Engineer: The target is NADH-quinone oxidoreductase subunit C from Chloroflexota.

Target sequence: MSDLKVVPDPKKILIEQFGDKIQIQEFRGELTVVVDADDLLAVAQYCRDFPELDYNYLSDITAVDYYPQEPRFSVNIQLYSLRKGRRLRLRVMWSDGDPDLPSMTALWPSANWFEREVYDMFGIPFDGHPDLRRIMMPEDWDGHPLRKDYPLGYETVQFSFNYDEINQHKPYAKK

Starting minibinder: SEELDELYERMMERIIRYLGRQIFLAANEGDDERADEALEERMAAKRALSPHRRRHRERLAAQ

Folding the sequences together gives this model.
């Protein structure tokens, strides 16, 4: 009896639908889809709504700060399909001065809280979020505490003594 | 010591993941108060963990 079915592969589905708008990354069974901000909402909605994908739960939104590299941030949207037993990460790069990222709050209710966290800690804004306010910092607080240019260890002494010999202009890259 | 630092980081990461699950569940149930409380606790845990990770990496780099 021949096998008449091929188990649907999420990356094949996504490549077929989006082509060059996405880049696939896999590591240890974790599927990551890298996408530009302009295409993020369309890709996210397809992941939620297409029956063979059915990523109906958003379990986290996190950010990684690559300072001093550019693009400086990745924003990582962690999706899960309970019915399919699969995980998917959407990744979008962002830097200060870029347009606001689209909010995922229209697609998954938990995005409200995770986007507020990312905004408060990194200053990454989300267009369309209903109430993007700072939660842990005082309302008038300047700065975002998880940004790497607010470093505890980056400026500790031992390997930076040679900088005292240079007539000091602070590097603008720390902005 | 190094072993205690690594244990602390793993414990805090587990707490952060647990609180993320509580946010997810509360949000999907429409329980905004529980989601807010879990988010506040999670952000506090992340703030405590971030400088601890940097100090730990500094000690390893100095060895």
């Amino acid at each position: 009896m021949s096998d008449l079915k091929v188990v649907p592969d999420p990356k094949k589905i996504l490549i077929e639908q989006f082509g060059d708008k996405i880049q696939i990354q896999e590591f240890r069974g974790e599927l990551t889809v890298v996408v530009d901000a302009d295409d993020l909402l369309a890709v996210a909605q397809y992941c939620r709504d297409f029956p063979e994908l059915d990523y109906n739960y958003l379990s986290d939104i996190t950010a990684v700060d690559y300072y001093p590299q550019e693009p400086r941030f990745s924003v990582n949207i962690q999706l899960y399909s309970l019915r399919k037993g699969r995980r998917l990460r959407l990744r979008v790069m962002w830097s200060d001065g870029d347009p606001d990222l689209p909010s995922m709050t229209a697609l998954w209710p938990s995005a409200n809280w995770f986007e507020r966290e990312v905004y408060d800690m990194f200053g990454i804004p989300f267009d369309g979020h209903p109430d993007l306010r700072r939660i842990m910092m005082p309302e008038d607080w300047d700065g975002h505490p998880l940004r790497k240019d607010y470093p505890l260890g980056y400026e500790t002494v031992q390997f930076s003594f040679n900088y005292d010999e240079i007539n000091q202009h602070k590097p603008y890259a720390k902005k | 010591s190094e072993e205690l630092d690594e244990l602390y980081e793993r414990m805090m990461e587990r707490i952060i993941r647990y609180l993320g699950r509580q946010i997810f569940l509360a949000a999907n149930e429409g329980d905004d108060e529980r989601a807010d409380e879990a988010l506040e606790e999670r952000m506090a845990a992340k703030r405590a963990l971030s400088p601890h990770r940097r100090r730990h990496r500094e000690r390893l780099a100095a060895q």

Analyst: Every structure and binding effect here is a computed estimate, presumably reasonable but never measured.

Engineer: What does N28M do to the starting binder?

Analyst: It brings a large predicted loss. The binder's Asn28, on its first helix, only grazes the target's Tyr57 and Pro109, yet with methionine there is no reliable placement of the binder. A longer, nonpolar side chain may fit this edge poorly, though such light contacts hardly explain so big an effect.

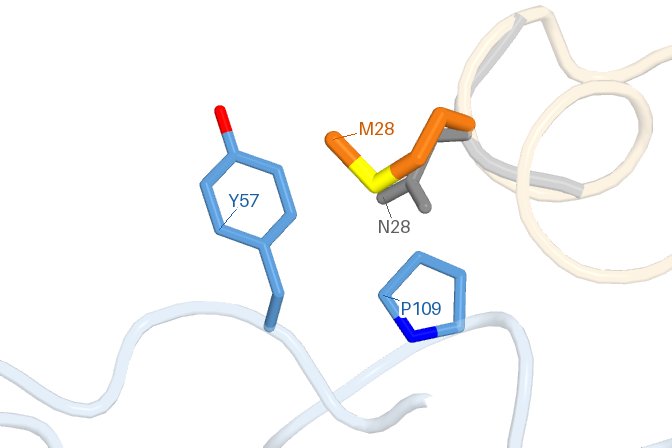
Close-up of N28M with the old side chain in gray, the new one in orange and the target's Tyr57 and Pro109 in blue. Here and below, any dashes link polar atoms that lie close in one sampled model; the discussion ignores those that don't recur across predictions.

Engineer: And M43Y, on the second helix?

Analyst: The predicted loss is large. The binder's Met43 nestles against the target's Glu117, Asp120, Met121, Ile135 and Met136. Tyrosine keeps only the methionines, and the binder shifts. A flexible chain probably follows this uneven surface better than a rigid ring.

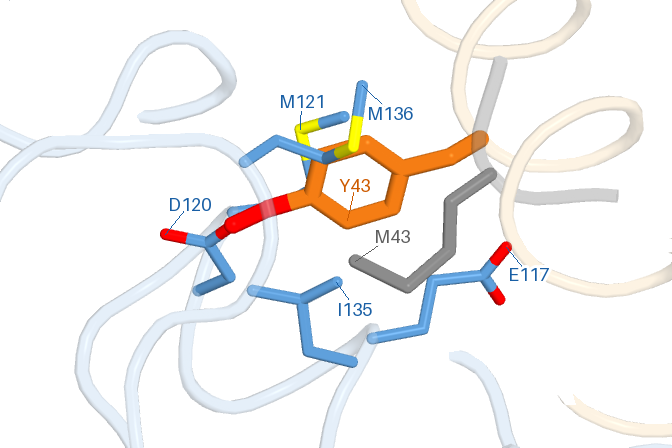
M43Y beside the target's Glu117, Asp120, Met121, Ile135 and Met136.

Engineer: What about K46M?

Analyst: That swap gives a large predicted loss. The binder's Lys46 lies against the target's Glu117 and forms a salt bridge with it. Methionine has similar reach but no charge, and the binding position becomes uncertain, which suggests that the charge pairing matters.

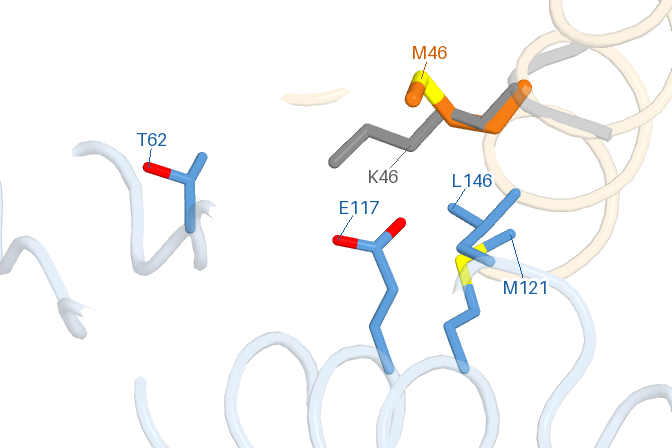
K46M with the target's Thr62, Glu117, Met121 and Leu146.

Engineer: How does R47Y fare?

Analyst: It is a predicted gain, and this design becomes the baseline. The binder's Arg47 rests on the target's Met121, whereas tyrosine meets Trp141 and Pro145, both good partners for an aromatic ring. The binder also shifts: its His52 settles against the target's Tyr150 and Leu152, while its Arg54 loses a hydrogen bond to the Tyr150 backbone. The new ring packing plausibly outweighs that cost.

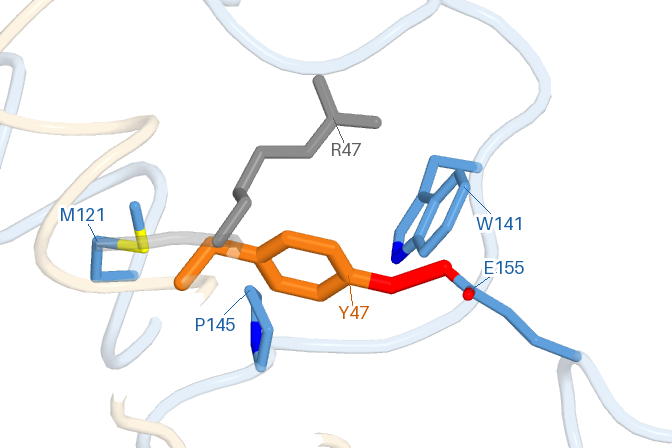
R47Y among the target's Met121, Trp141, Pro145 and Glu155.

Engineer: With Tyr47 in place, what comes of F24M/A27F/D32I/A35R?

Analyst: A large predicted loss, with no dependable pose. In the baseline, the binder's Phe24 covers the target strand from Tyr57 to Ser59, while its Ala27, Asp32 and Ala35 gather around the target's Trp113. Replacing the alanines with bulky residues could crowd that tryptophan, but no swap is isolated.

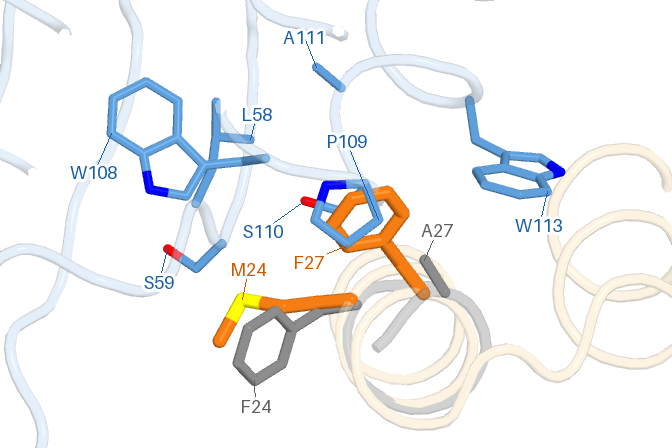
The F24M and A27F swaps near the target's Leu58, Ser59, Ser110 and Trp113.

Engineer: Does E2H change anything?

Analyst: The prediction is essentially unchanged, so the baseline stays. Neither glutamate nor histidine at this end of the binder makes lasting contact with the target. The pose moves and the binder's Arg55 leaves the target's Leu152, apparently at little cost.

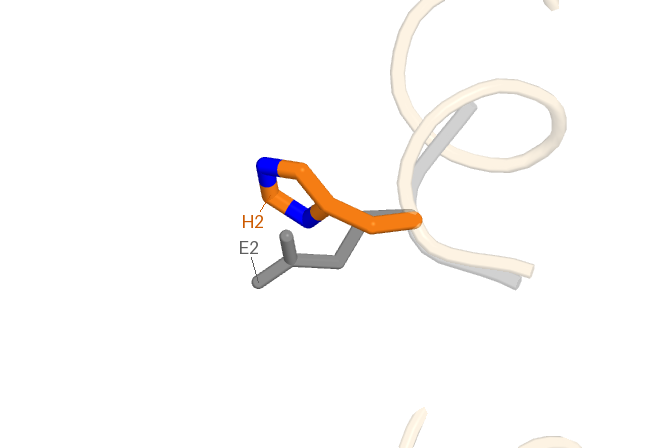
E2H, with no target residue near enough to be drawn.

Engineer: Where does D32V/L39I/M43Y/R57I land?

Analyst: It lands at a large predicted loss. The binder's Val32 keeps contact with the target's Trp113, Ile39 trades Arg116 for Phe114 and Ile135, and binder position 57 stays clear of the interface. Tyr43 again gives up the target's Glu117 and Asp120. As the binder shifts, its Lys46 also stops packing against Glu117, and its Tyr47 leaves Pro145. M43Y is a likely contributor, given its result alone.

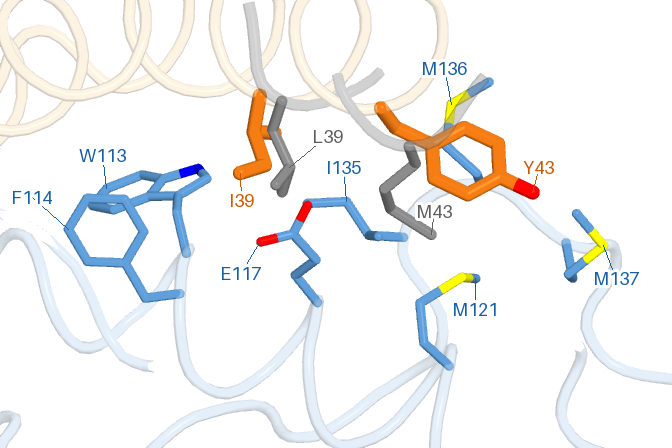
The M43Y and L39I swaps with the target's Trp113, Phe114, Glu117, Met121 and Met136.

Engineer: What happens with I23V/R42F/Y47W/S50N?

Analyst: The design takes a large predicted loss and finds no convincing pose. In the baseline, the binder's Arg42 forms salt bridges with the target's Asp60 and Glu117, which phenylalanine cannot do. Valine also shortens the binder's Ile23 where it meets the target's Trp113 and Phe114, tryptophan enlarges the ring beside Pro145, and asparagine replaces a serine that brushes Pro145 and Leu146. Their effects cannot be separated.

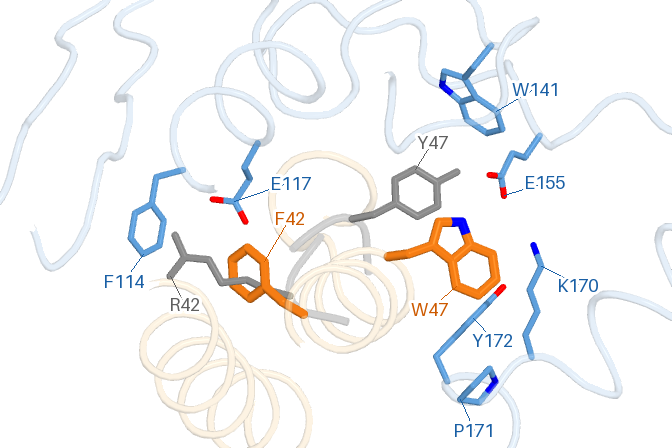
The Y47W and R42F swaps with the target's Phe114, Glu117, Trp141 and Glu155.

Engineer: And F24Q/D36E/M43F/H56R?

Analyst: The result is a large predicted loss, and the placement is unreliable. The binder's Asp36 hydrogen-bonds to the target's Trp113 and pairs with Arg116; glutamate keeps the charge but may overreach. Glutamine makes binder position 24 polar, and phenylalanine puts another rigid ring at 43. Any of these could matter, while the binder's His56 has no regular contact to lose.

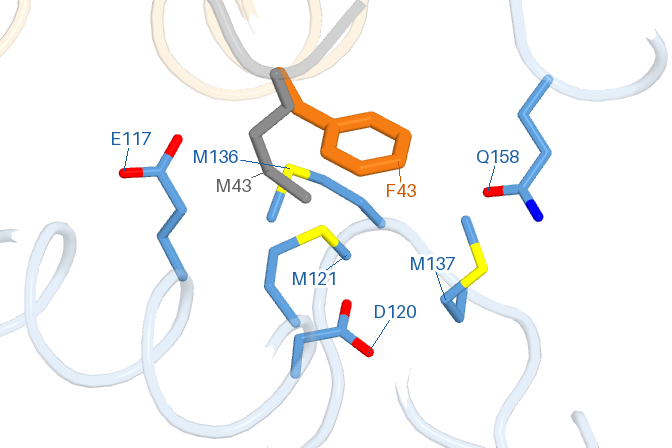
The M43F swap beside the target's Glu117, Asp120, Met121 and Met136.

Engineer: What is the outcome for R42F/K46W/R55E/H56I?

Analyst: A large loss is predicted, with no trustworthy arrangement of the complex. The binder's Arg42 and Lys46 both become aromatic, removing the positive partners of the target's Asp60 and Glu117. Burying those acids without compensation is a plausible cause, although the swaps at binder positions 55, beside the target's Leu152, and 56 may contribute.

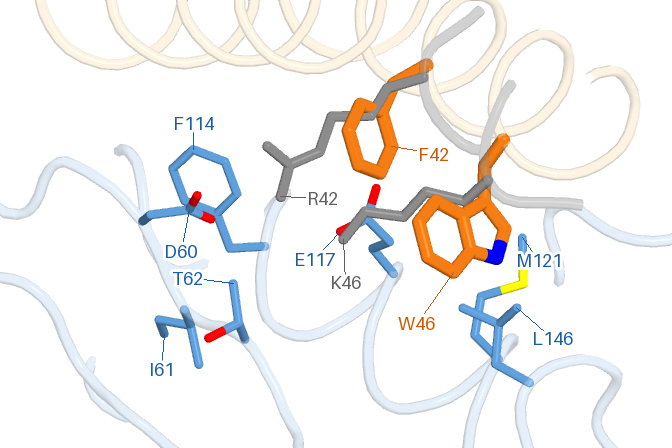
The R42F and K46W swaps near the target's Asp60, Phe114, Glu117 and Leu146.

Engineer: How about F24R/D32F/Y47R/H52F?

Analyst: It shows a large predicted loss and no clear docking position. Restoring the binder's Arg47 removes the ring that meets the target's Trp141 and Pro145. That alone seems insufficient, since the starting binder docks with arginine there. A new charge against the target's Tyr57 and Leu58, or phenylalanines beside Trp113 and Tyr150, may add to the cost.

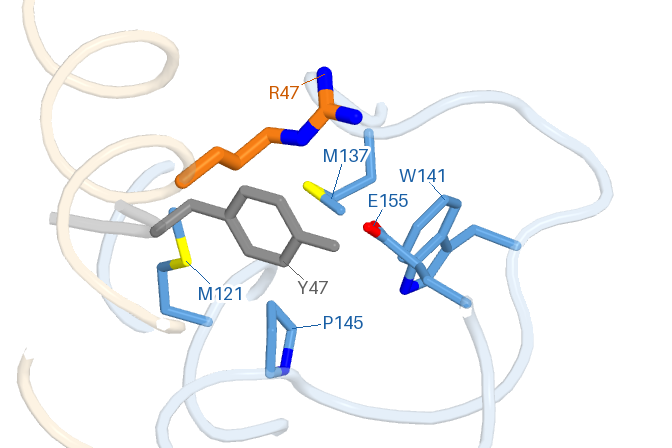
The Y47R swap with the target's Met121, Trp141, Pro145 and Glu155.

Engineer: What does A27R/D32I/R55M/L60A give?

Analyst: It gives a large predicted loss, leaving the pose unresolved. The binder's small Ala27 sits against the target's Ser110 and Trp113, where arginine may not fit. The other swaps alter contacts with the target's Trp113 and Leu152 and trim the binder's outlying Leu60, so crowding remains an inference.

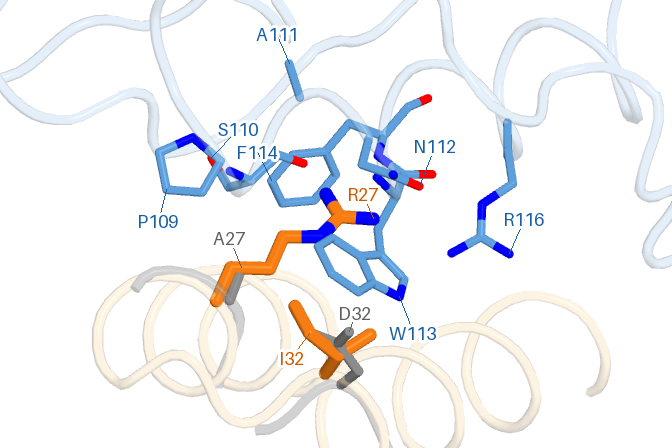
The A27R and D32I swaps near the target's Pro109, Ser110, Trp113 and Arg116.

Engineer: And G20I/D36Q/L39T/R42V?

Analyst: Here the predicted loss is large, and no pose is credible. The binder's Asp36 and Arg42 lose the charges that pair with the target's Arg116, Asp60 and Glu117. Threonine offers less nonpolar surface to Trp113 than the binder's Leu39, and isoleucine adds bulk where its Gly20 skims the target's Ser59 and Phe114. Each is a possible cause.

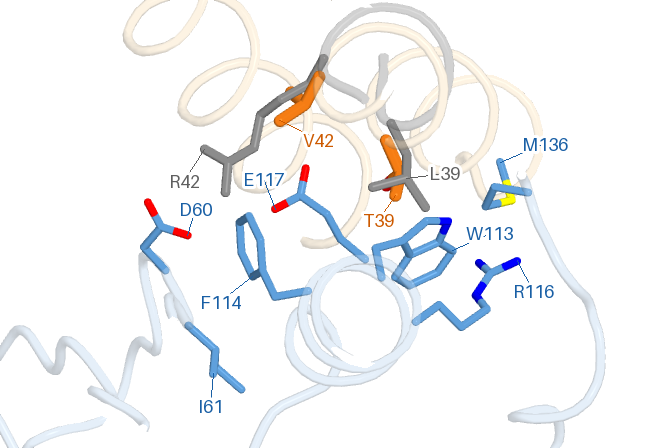
The R42V and L39T swaps with the target's Asp60, Trp113, Phe114 and Glu117.

Engineer: How does F24M/D32P/E40L/P51V do?

Analyst: This design makes a predicted gain and becomes the baseline, carrying all its swaps forward. The binder's Met24 keeps the target's Tyr57, Leu58 and Ser59 and adds Ser110. Pro32 still meets the target's Trp113, and sits near the start of the binder's second helix, where proline is often tolerated. Leu40 moves from the target's Met136 to Ile135, a natural nonpolar match, while Val51 makes no lasting contact.

As the pose shifts, the binder's Arg54 regains the target's Tyr150 backbone and lies against Leu152, while its His52 lets go of both. No single swap can take the credit, but Met24, part of an earlier losing design, evidently suits this combination.

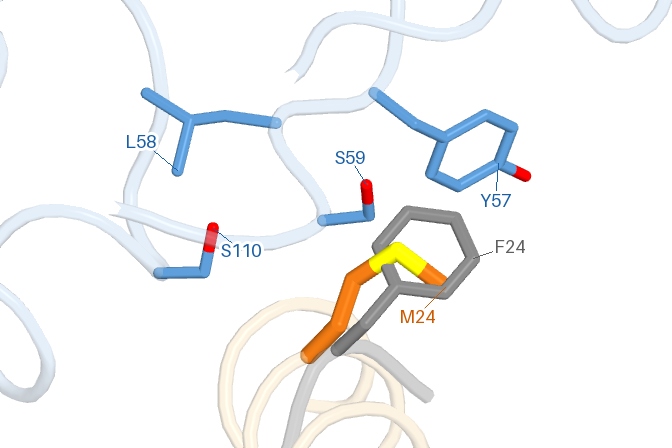
The F24M swap beside the target's Tyr57, Leu58, Ser59 and Ser110.

Engineer: From that baseline, what about I23V/A35Q/A44V/R54N?

Analyst: The prediction is a large loss, without a settled pose. The binder's Ile23 shrinks and its Ala35 grows, both against the target's Trp113, and its Ala44 gains bulk near Met136. Asparagine at binder position 54 may also be too short to reach the target's Tyr150 backbone. The contributions remain entangled.

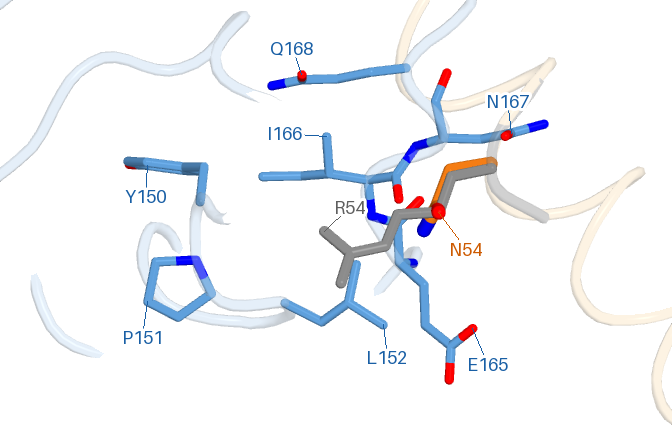
The R54N swap near the target's Tyr150, Pro151 and Leu152.

Engineer: What does K46N do?

Analyst: It yields a predicted loss, though a more moderate one. The binder's Asn46 hydrogen-bonds to the target's Glu117 but gives up lysine's salt bridge and its packing against Glu117 and Leu146. The binder's Leu40 also leaves the target's Ile135, while its Arg42 leans onto Glu117. Together with K46M on the starting binder, this suggests that a polar group partly substitutes, but length and positive charge serve best.

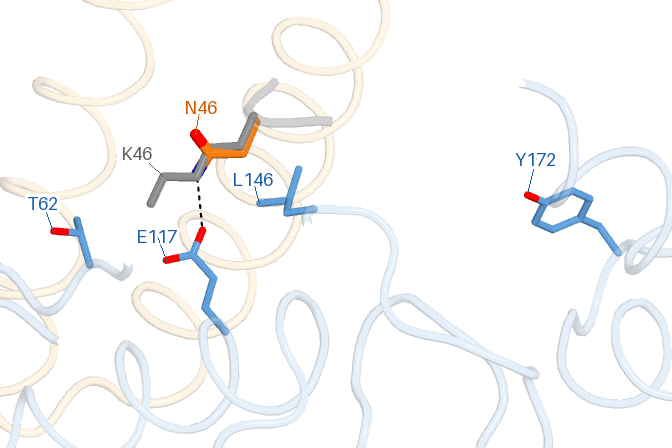
K46N with the target's Thr62, Glu117 and Leu146.

Engineer: And E13M/P32I/A35Y/D36H?

Analyst: A large predicted loss follows, and the binder has no reliable placement. Its Pro32, Ala35 and Asp36 all touch the target's Trp113, and all become larger. Histidine also removes the negative partner of the target's Arg116. Crowding and lost charge pairing are both plausible, whereas the binder's Glu13 lies off the interface.

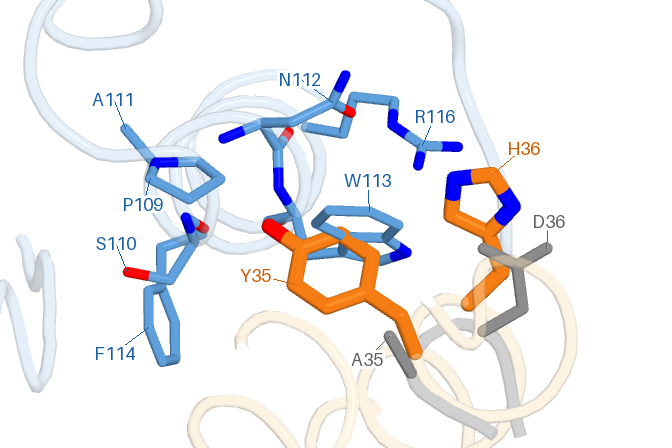
The D36H and A35Y swaps near the target's Ser110, Trp113 and Arg116.

Engineer: What comes of R54K?

Analyst: There is no appreciable predicted change, so the baseline keeps Arg54. Lysine preserves the hydrogen bond to the target's Tyr150 backbone and the packing against Leu152, and adds a bond to the Arg147 backbone. The binder's Met43 also picks up the target's Ile135. Either long, positive side chain seems to suit this loop.

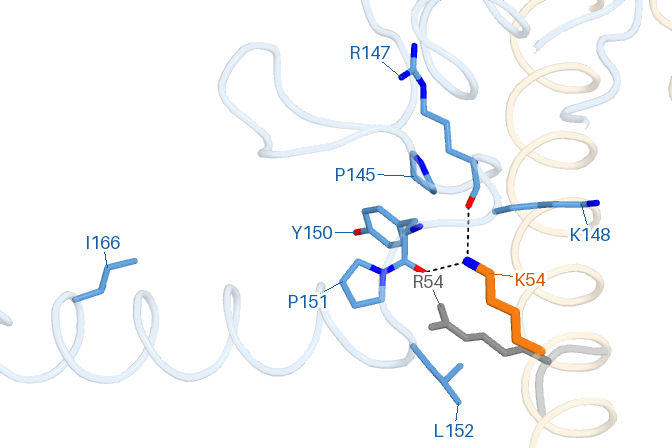
R54K beside the target's Arg147, Tyr150 and Leu152.

Engineer: Which design is best overall?

Analyst: It is the one carrying F24M/D32P/E40L/R47Y/P51V, a large predicted gain over the start with a confidently modelled interface.

Its sequence: SEELDELYERMMERIIRYLGRQIMLAANEGDPERADEALLERMAAKYALSVHRRRHRERLAAQ

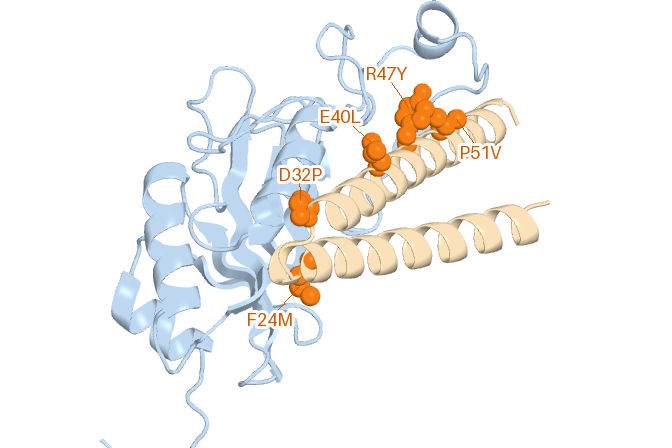
The whole final complex, with the target in pale blue, the binder in pale orange and side chains that differ from the start as orange spheres.

Engineer: What does this target want from a binder?

Analyst: The predictions favor a close fit around the target's Trp113, using the binder's nonpolar Ile23 and Leu39 and compact Ala27, Pro32 and Ala35. The binder's Met24 covers the target strand from Tyr57 to Ser59, and its Leu40 meets Ile135. Charges match as well: the binder's Asp36 pairs with the target's Arg116, Arg42 with Asp60 and Glu117, and Lys46 with Glu117. Most of these preferences rest on contacts and grouped swaps.

Single swaps give firmer support to the binder's Asn28, flexible Met43, charged Lys46 and aromatic Tyr47, which in the best design lies against the target's Pro145 and Glu155 and hydrogen-bonds to the latter. At binder position 54, arginine or lysine reaches the target's Tyr150 backbone. The predictions argue against methionine at binder position 28, a ring at 43 and a neutral residue at 46 and, less certainly, against breaking the other salt bridges or crowding the target's Trp113.